Changes to a minibinder against bacterial tRNA(adenine(34)) deaminase

The target was bacterial tRNA(adenine(34)) deaminase.

Target sequence: MNDKDIEYYLGLALMQAKKAEKLNEVPIGAIVVNDSKTITGKGFNQTENKSDPTAHAEILAIQDATRLNKDWRLDDFTLFSTLEPCPMCLGAIKEARIKRVYFGCENSKKVGQGKEIIISNIKNKSCQEILKNFFVKLR

Starting binder sequence: SEEEREELRRELRQVLRELRQVYEELAEVSGQKEAIKFLKFIAEGMQEQADNVESEDQMRMLLEVMEEFLEELEEALEAAEEEQG

All structures and binding effects described here came from computation, not from measurement.

The L73W mutant looked, in the prediction, like neither a better nor a worse binder than the starting design, which remained the incumbent. Leu73, in the binder's third helix, had no steady contact with the target, and the larger tryptophan only grazed the target's Met15. Small packing gains elsewhere came with the loss of binder Met46's contact with Met15.

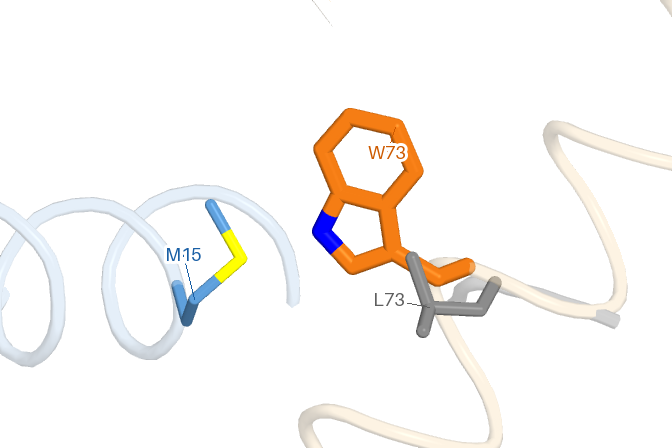
L73W beside target Met15, with the old side chain in gray, the new one in orange and target residues in blue. In every panel, a dashed line is a polar contact in that particular model; a bond that most other predictions lack is treated as absent in the text.

In a word, the prediction for Q58E was better, and it became the incumbent. Glutamine and glutamate at this third-helix position both packed against the target's loop residue Thr38. A negative charge may suit a lysine-rich target, but the contacts did not explain the gain.

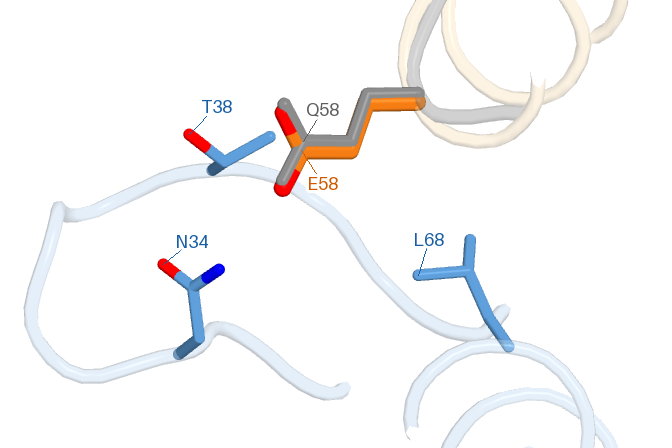
Q58E with target Asn34, Thr38 and Leu68.

Adding L39Y was expected to tighten binding, and the change was carried forward. Neither leucine nor tyrosine at this second-helix position touched the target steadily. The binder's Asp57 gained a salt bridge to target Lys70, far from the change, so any benefit seemed indirect.

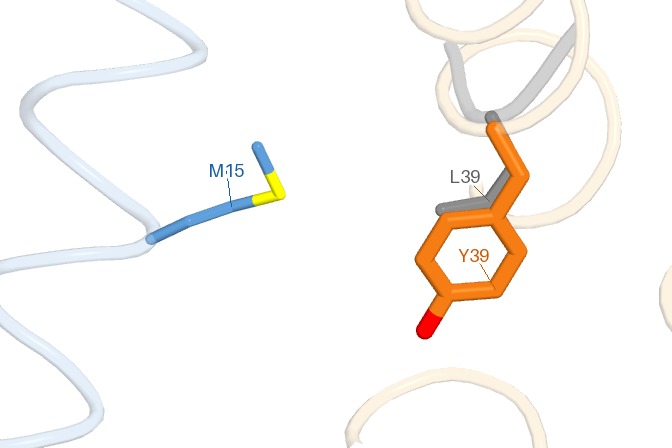
L39Y with target Met15.

Against the target, the D57G form was predicted to perform on a par with the incumbent and was not kept. Removing this third-helix side chain broke the bridge to target Lys70 and left only a glancing contact with target Leu68. That bridge therefore seemed dispensable, and an unlikely explanation for the preceding gain.

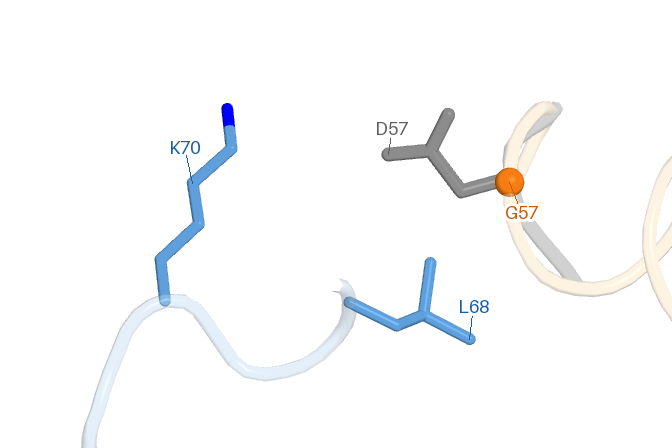
D57G with target Leu68 and Lys70.

For E68D, computed binding was level with that of the incumbent, which stayed in place. Like glutamate, the shorter aspartate reached from the third helix to hydrogen-bond with target Gln16 and form salt bridges with target Lys19 and Lys42. Either acid apparently suited this positively charged spot.

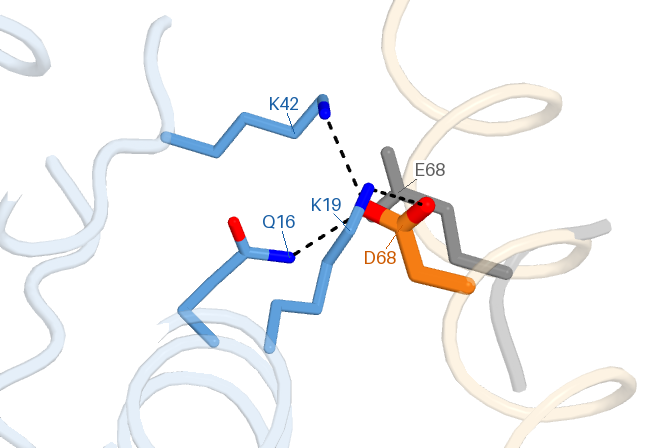
E68D with target Gln16, Lys19 and Lys42.

The L12M+M46L+E68D+E72V mutant looked like a better binder in the model, and all four changes entered the incumbent. Met12, in the binder's first helix, made no steady contact. Leu46, in the second, kept the backbone hydrogen bond to target Tyr8 and packed on target Leu12 where methionine had packed on Tyr8. Asp68 kept its polar partners, while Val72, in the third helix, traded salt bridges with target Lys18 and Lys22 for packing on Met15 and Lys18.

Elsewhere, binder Phe38 gained contact with target Leu14, and binder Gly45 gained a backbone hydrogen bond to Tyr8. Better nonpolar coverage of the target helix was a plausible cause. E68D had been neutral alone, but no single change could be given the credit.

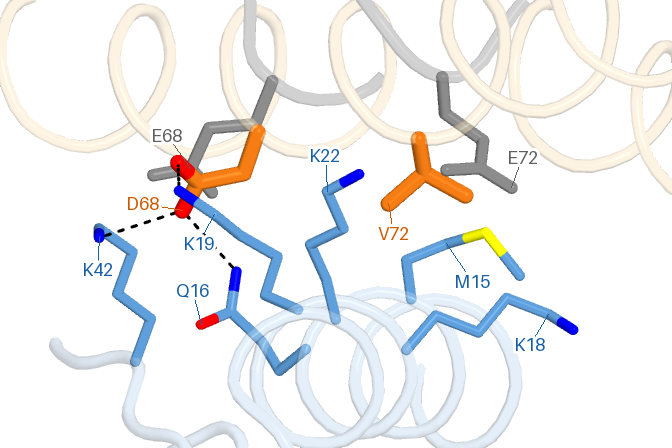
E68D and E72V with target Met15, Gln16, Lys18, Lys19, Lys22 and Lys42.

The one-word forecast for I42F was worse, so isoleucine stayed. From the second helix, Ile42 had packed on target Tyr8, Gly11 and Leu12. Phenylalanine lost Leu12, and the binder's neighboring Phe38 lost Gly11, Leu14 and Met15. The ring was probably too bulky for a place where the helices approached closely over a glycine.

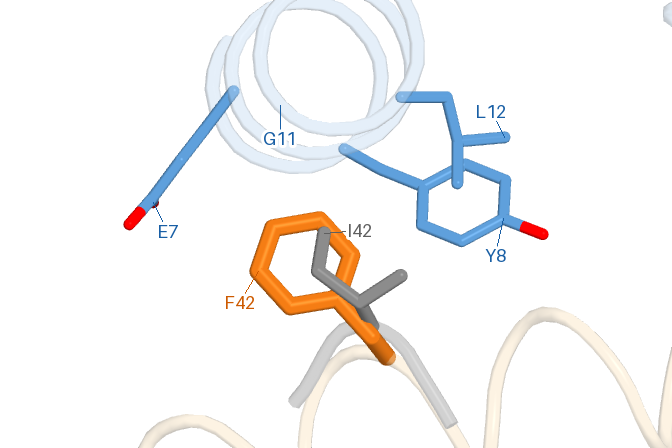
I42F with target Glu7, Tyr8, Gly11 and Leu12.

Introducing E58H was predicted to make no real difference to binding, and glutamate was retained. Histidine packed on target Thr38 just as glutamate had. This argued against a need for negative charge there and left glutamate's earlier advantage over glutamine unexplained.

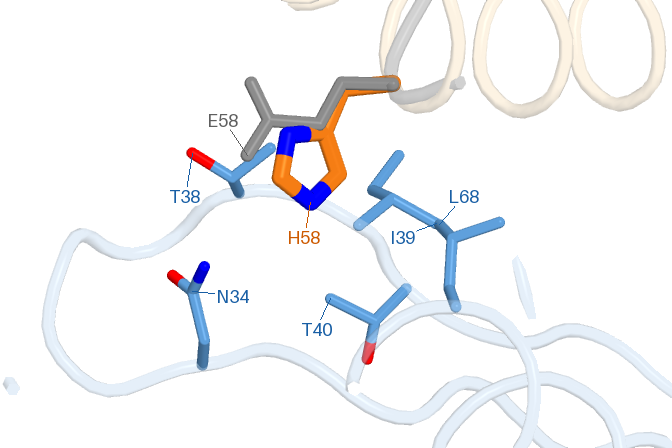
E58H with target Asn34, Thr38, Ile39, Thr40 and Leu68.

The D57T+M61L+D68N+E75K form performed far worse than the incumbent in the prediction and was dropped. All four changes lay in the third helix. Thr57, like aspartate, made only slight contact. Leu61 still covered the target's Ile39 through Lys42 but lacked methionine's reach to target Asp64 and Leu68. Neutral Asn68 lost the hydrogen bond to target Gln16 and both salt bridges, and Lys75 put a positive charge beside target Lys22. A poorer charge match and reduced packing were likely contributors, though their shares could not be separated.

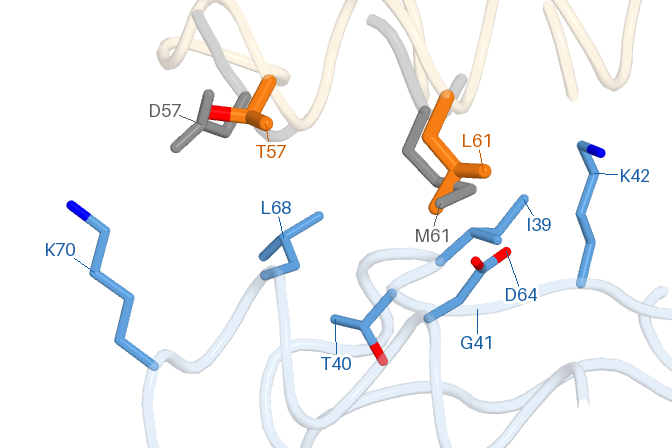
M61L and D57T with target Ile39, Thr40, Gly41, Lys42, Asp64, Leu68 and Lys70.

The modelled binding of Q14E matched that of the incumbent, and the change was set aside. This first-helix position had no steady target contact with either side chain. Binder Glu71 and Glu75 gained salt bridges to target Lys22, with no evident benefit.

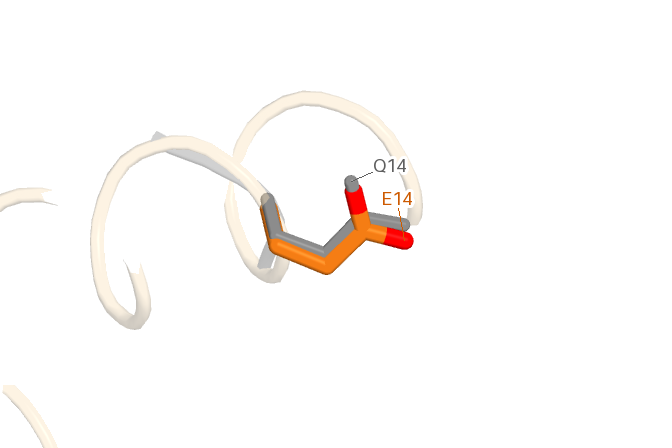
Q14E, with no target residue near enough to be drawn.

The Q49A mutant looked neither better nor worse in the computation and was not adopted. In the second helix, Gln49 had hydrogen-bonded to target Tyr8, Tyr9 and the backbone of Lys37, and packed on Tyr8 and Ile39. Alanine merely brushed Tyr8. The network apparently added little net binding, perhaps because burying polar groups costs about as much as their hydrogen bonds return.

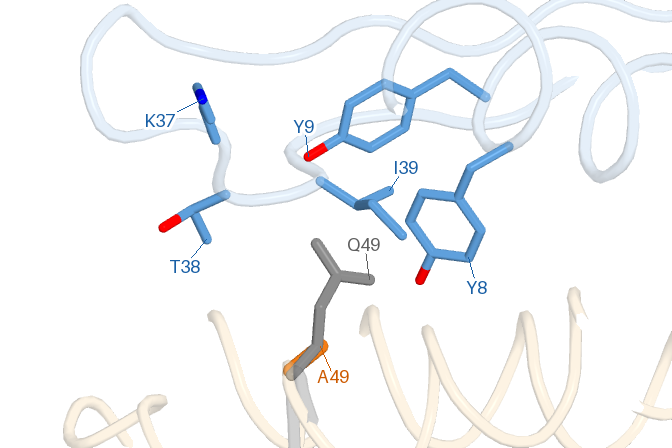
Q49A with target Tyr8, Tyr9, Lys37, Thr38 and Ile39.

Put in a word, the predicted effect of E75W was neutral, leaving the incumbent unchanged. Glutamate had packed on target Lys22, and tryptophan lay against both Lys19 and Lys22. This far end of the third-helix contact seemed to have room for bulk without rewarding it.

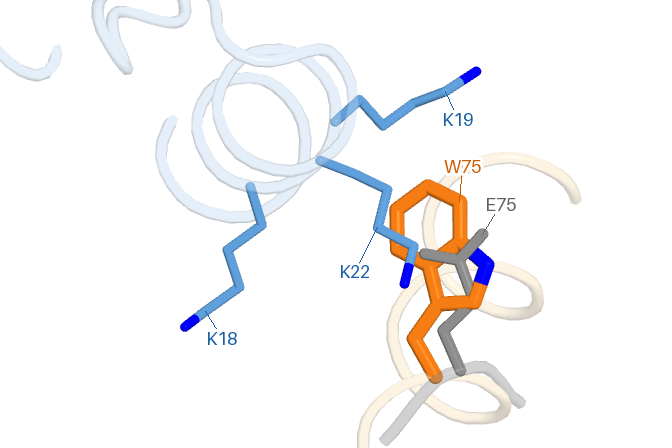
E75W with target Lys18, Lys19 and Lys22.

Adding L46W was expected to weaken binding greatly, so leucine was kept. Tryptophan preserved the backbone hydrogen bond to target Tyr8 but lost the packing on target Leu12, and binder Gln49 lost its hydrogen bond to Tyr8. Since removing Gln49's side chain had been tolerated, the likelier cause was a rigid ring fitting badly where methionine and leucine had both been accommodated.

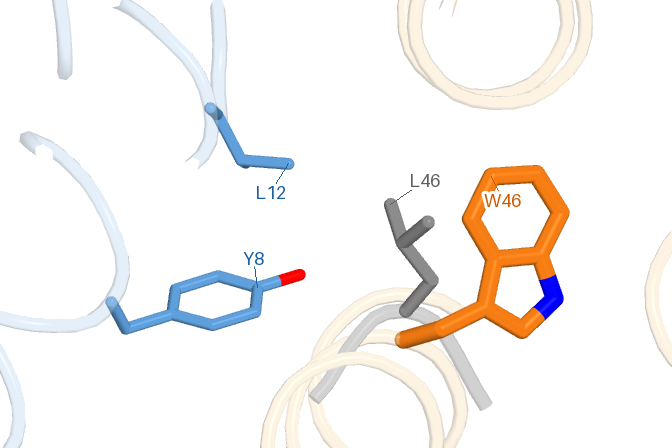
L46W with target Tyr8 and Leu12.

Against the target, the I42V form was computed to do about as well as the incumbent, which again stayed. Valine kept the contact with target Leu12 while giving up Tyr8 and Gly11. Taken with I42F, this suggested that the position tolerated a smaller aliphatic side chain more readily than a larger aromatic one.

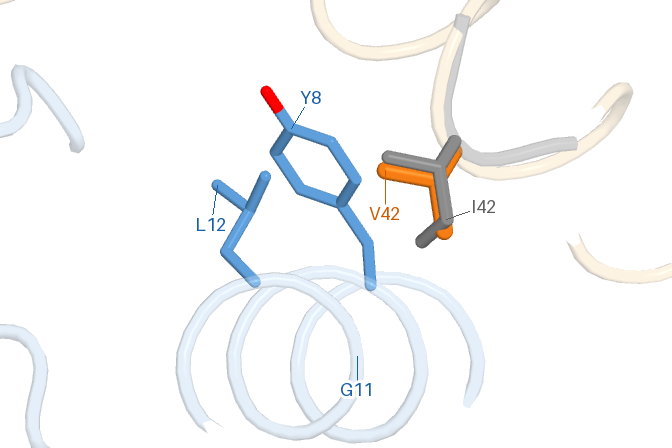
I42V with target Tyr8, Gly11 and Leu12.

For L73Y, predicted binding was weaker than the incumbent's, and the change was discarded. Tyrosine packed on target Met15, which leucine had not steadily reached. However, binder Leu46 and Val65 both lost target Leu12, and binder Glu64 lost its salt bridge to target Lys42. The new contact may have shifted the helices at the expense of more central ones. Tryptophan had been neutral here in the starting design, so size alone was not the explanation.

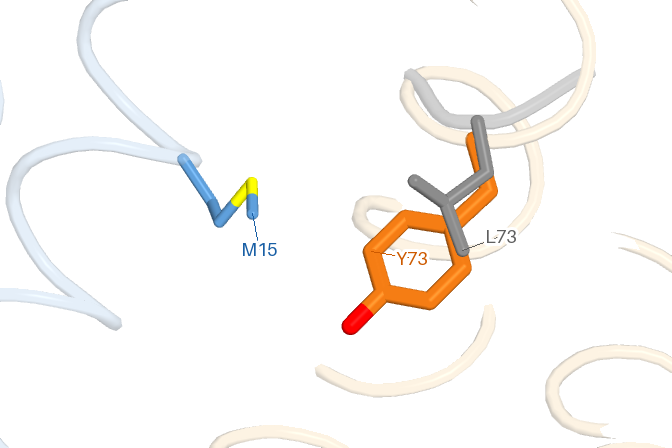
L73Y with target Met15.

The F41H+L46Y+Q49Y+D68Y mutant looked like a far worse binder in the prediction and was not pursued. No reliable bound arrangement emerged, so its new contacts were unknown. The changes replaced binder Phe41, which had packed on target Lys4, Glu7 and Tyr8, put rings at two other positions facing Tyr8, and removed the acid between target Lys19 and Lys42. Crowding at binder position 46 would have fitted the L46W result, but no one change could be blamed.

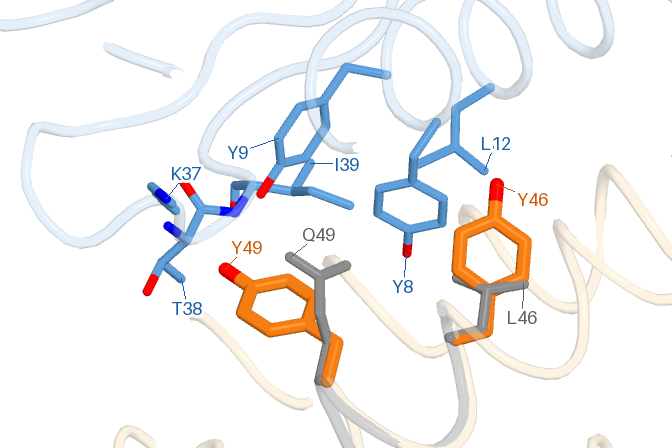
Q49Y and L46Y, laid onto the incumbent's pose, with target Tyr8, Tyr9, Leu12, Lys37, Thr38 and Ile39.

Summed up in a word, V72W was predicted to be worse, and valine remained. Tryptophan packed on the same target residues, Met15 and Lys18, while binder Phe38 lost Leu14, Leu46 lost Leu12 and Val65 lost Lys42. The extra bulk probably propped the surfaces apart, and new salt bridges to target Lys22 did not make up for it.

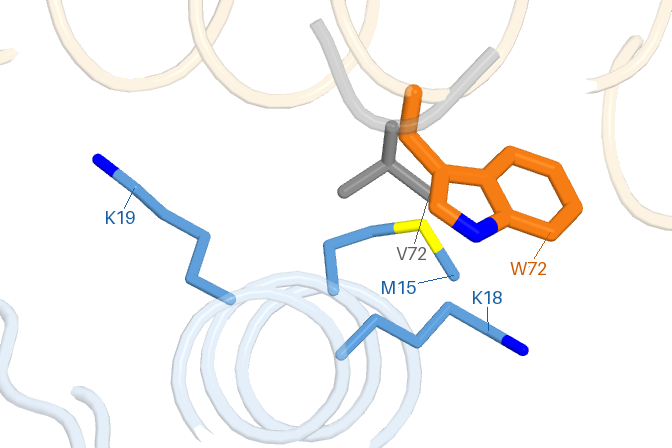
V72W with target Met15, Lys18 and Lys19.

Introducing Q49W+E58L+E64W+E71A was expected to make binding much weaker, and the incumbent stood. Trp49 exchanged glutamine's hydrogen bonds for packing on target Thr38, and binder Gly45 lost its backbone bond to Tyr8. In the third helix, Leu58 added contact with target Leu68, while Trp64 and Ala71 gave up salt bridges to target Lys42 and Lys19, respectively. Because alanine had been tolerated at position 49, added bulk or the removal of three acids seemed a likelier cause than the loss of Gln49's bonds, though neither was isolated.

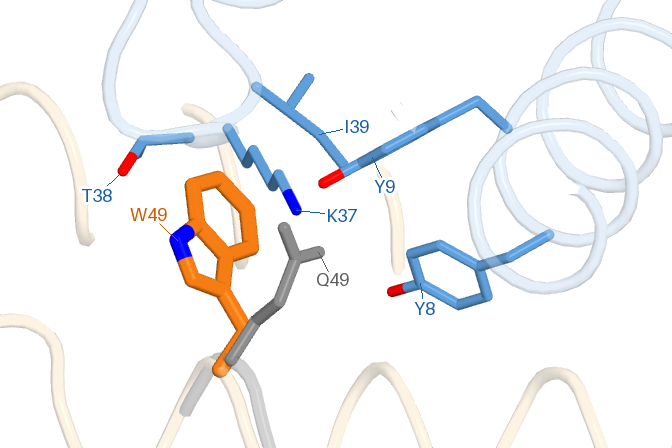
Q49W with target Tyr8, Tyr9, Lys37, Thr38 and Ile39.

The best design overall carried L12M+L39Y+M46L+Q58E+E68D+E72V. It was predicted to bind far better than the starting design, with a confidently modelled interface in which binder Tyr39 now packed on target Met15.

Final binder sequence: SEEEREELRREMRQVLRELRQVYEELAEVSGQKEAIKFYKFIAEGLQEQADNVESEDEMRMLLEVMEDFLEVLEEALEAAEEEQG

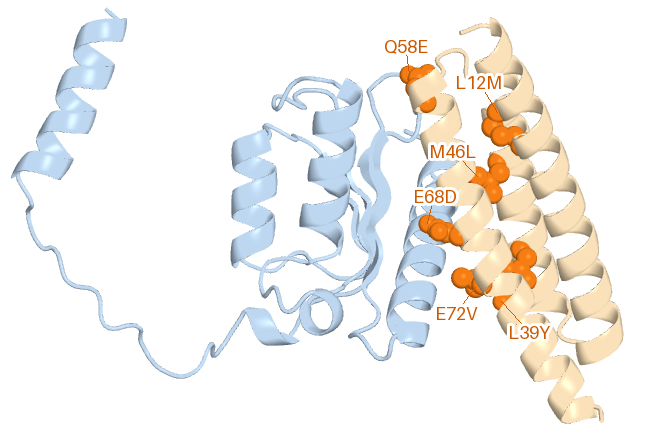
The final complex, with the target in pale blue, the binder in pale orange and side chains that differ from the start as orange spheres.

The predictions favored a close, largely nonpolar fit against the target helix bearing Tyr8, Gly11, Leu12 and Met15. Binder Phe38, Tyr39, Phe41, Ile42, Leu46, Val65, Phe69 and Val72 supplied that surface, although Phe38, Phe41, Val65 and Phe69 were never changed individually. The favored side chains were tyrosine at 39, isoleucine or valine at 42, leucine at 46 and valine at 72. Aromatic replacements at 42, 46 and 72 each weakened predicted binding, and those at 73 offered no gain.

Beside that surface, the predictions favored an acid of either length at binder position 68, between target Lys19 and Lys42, with Glu64 and Glu71 nearby and Met61 lying across the target strand around Gly41. Support for keeping these came from their contacts and from combined mutants, as did the caution against lysine at 75. Position 58 did well with glutamate or histidine, while Gln49's hydrogen bonds, Asp57's salt bridge and extra bridges to target Lys22 counted for little. Above all, the predictions favored avoiding bulk that disturbed the packing around target Gly11 and Leu12.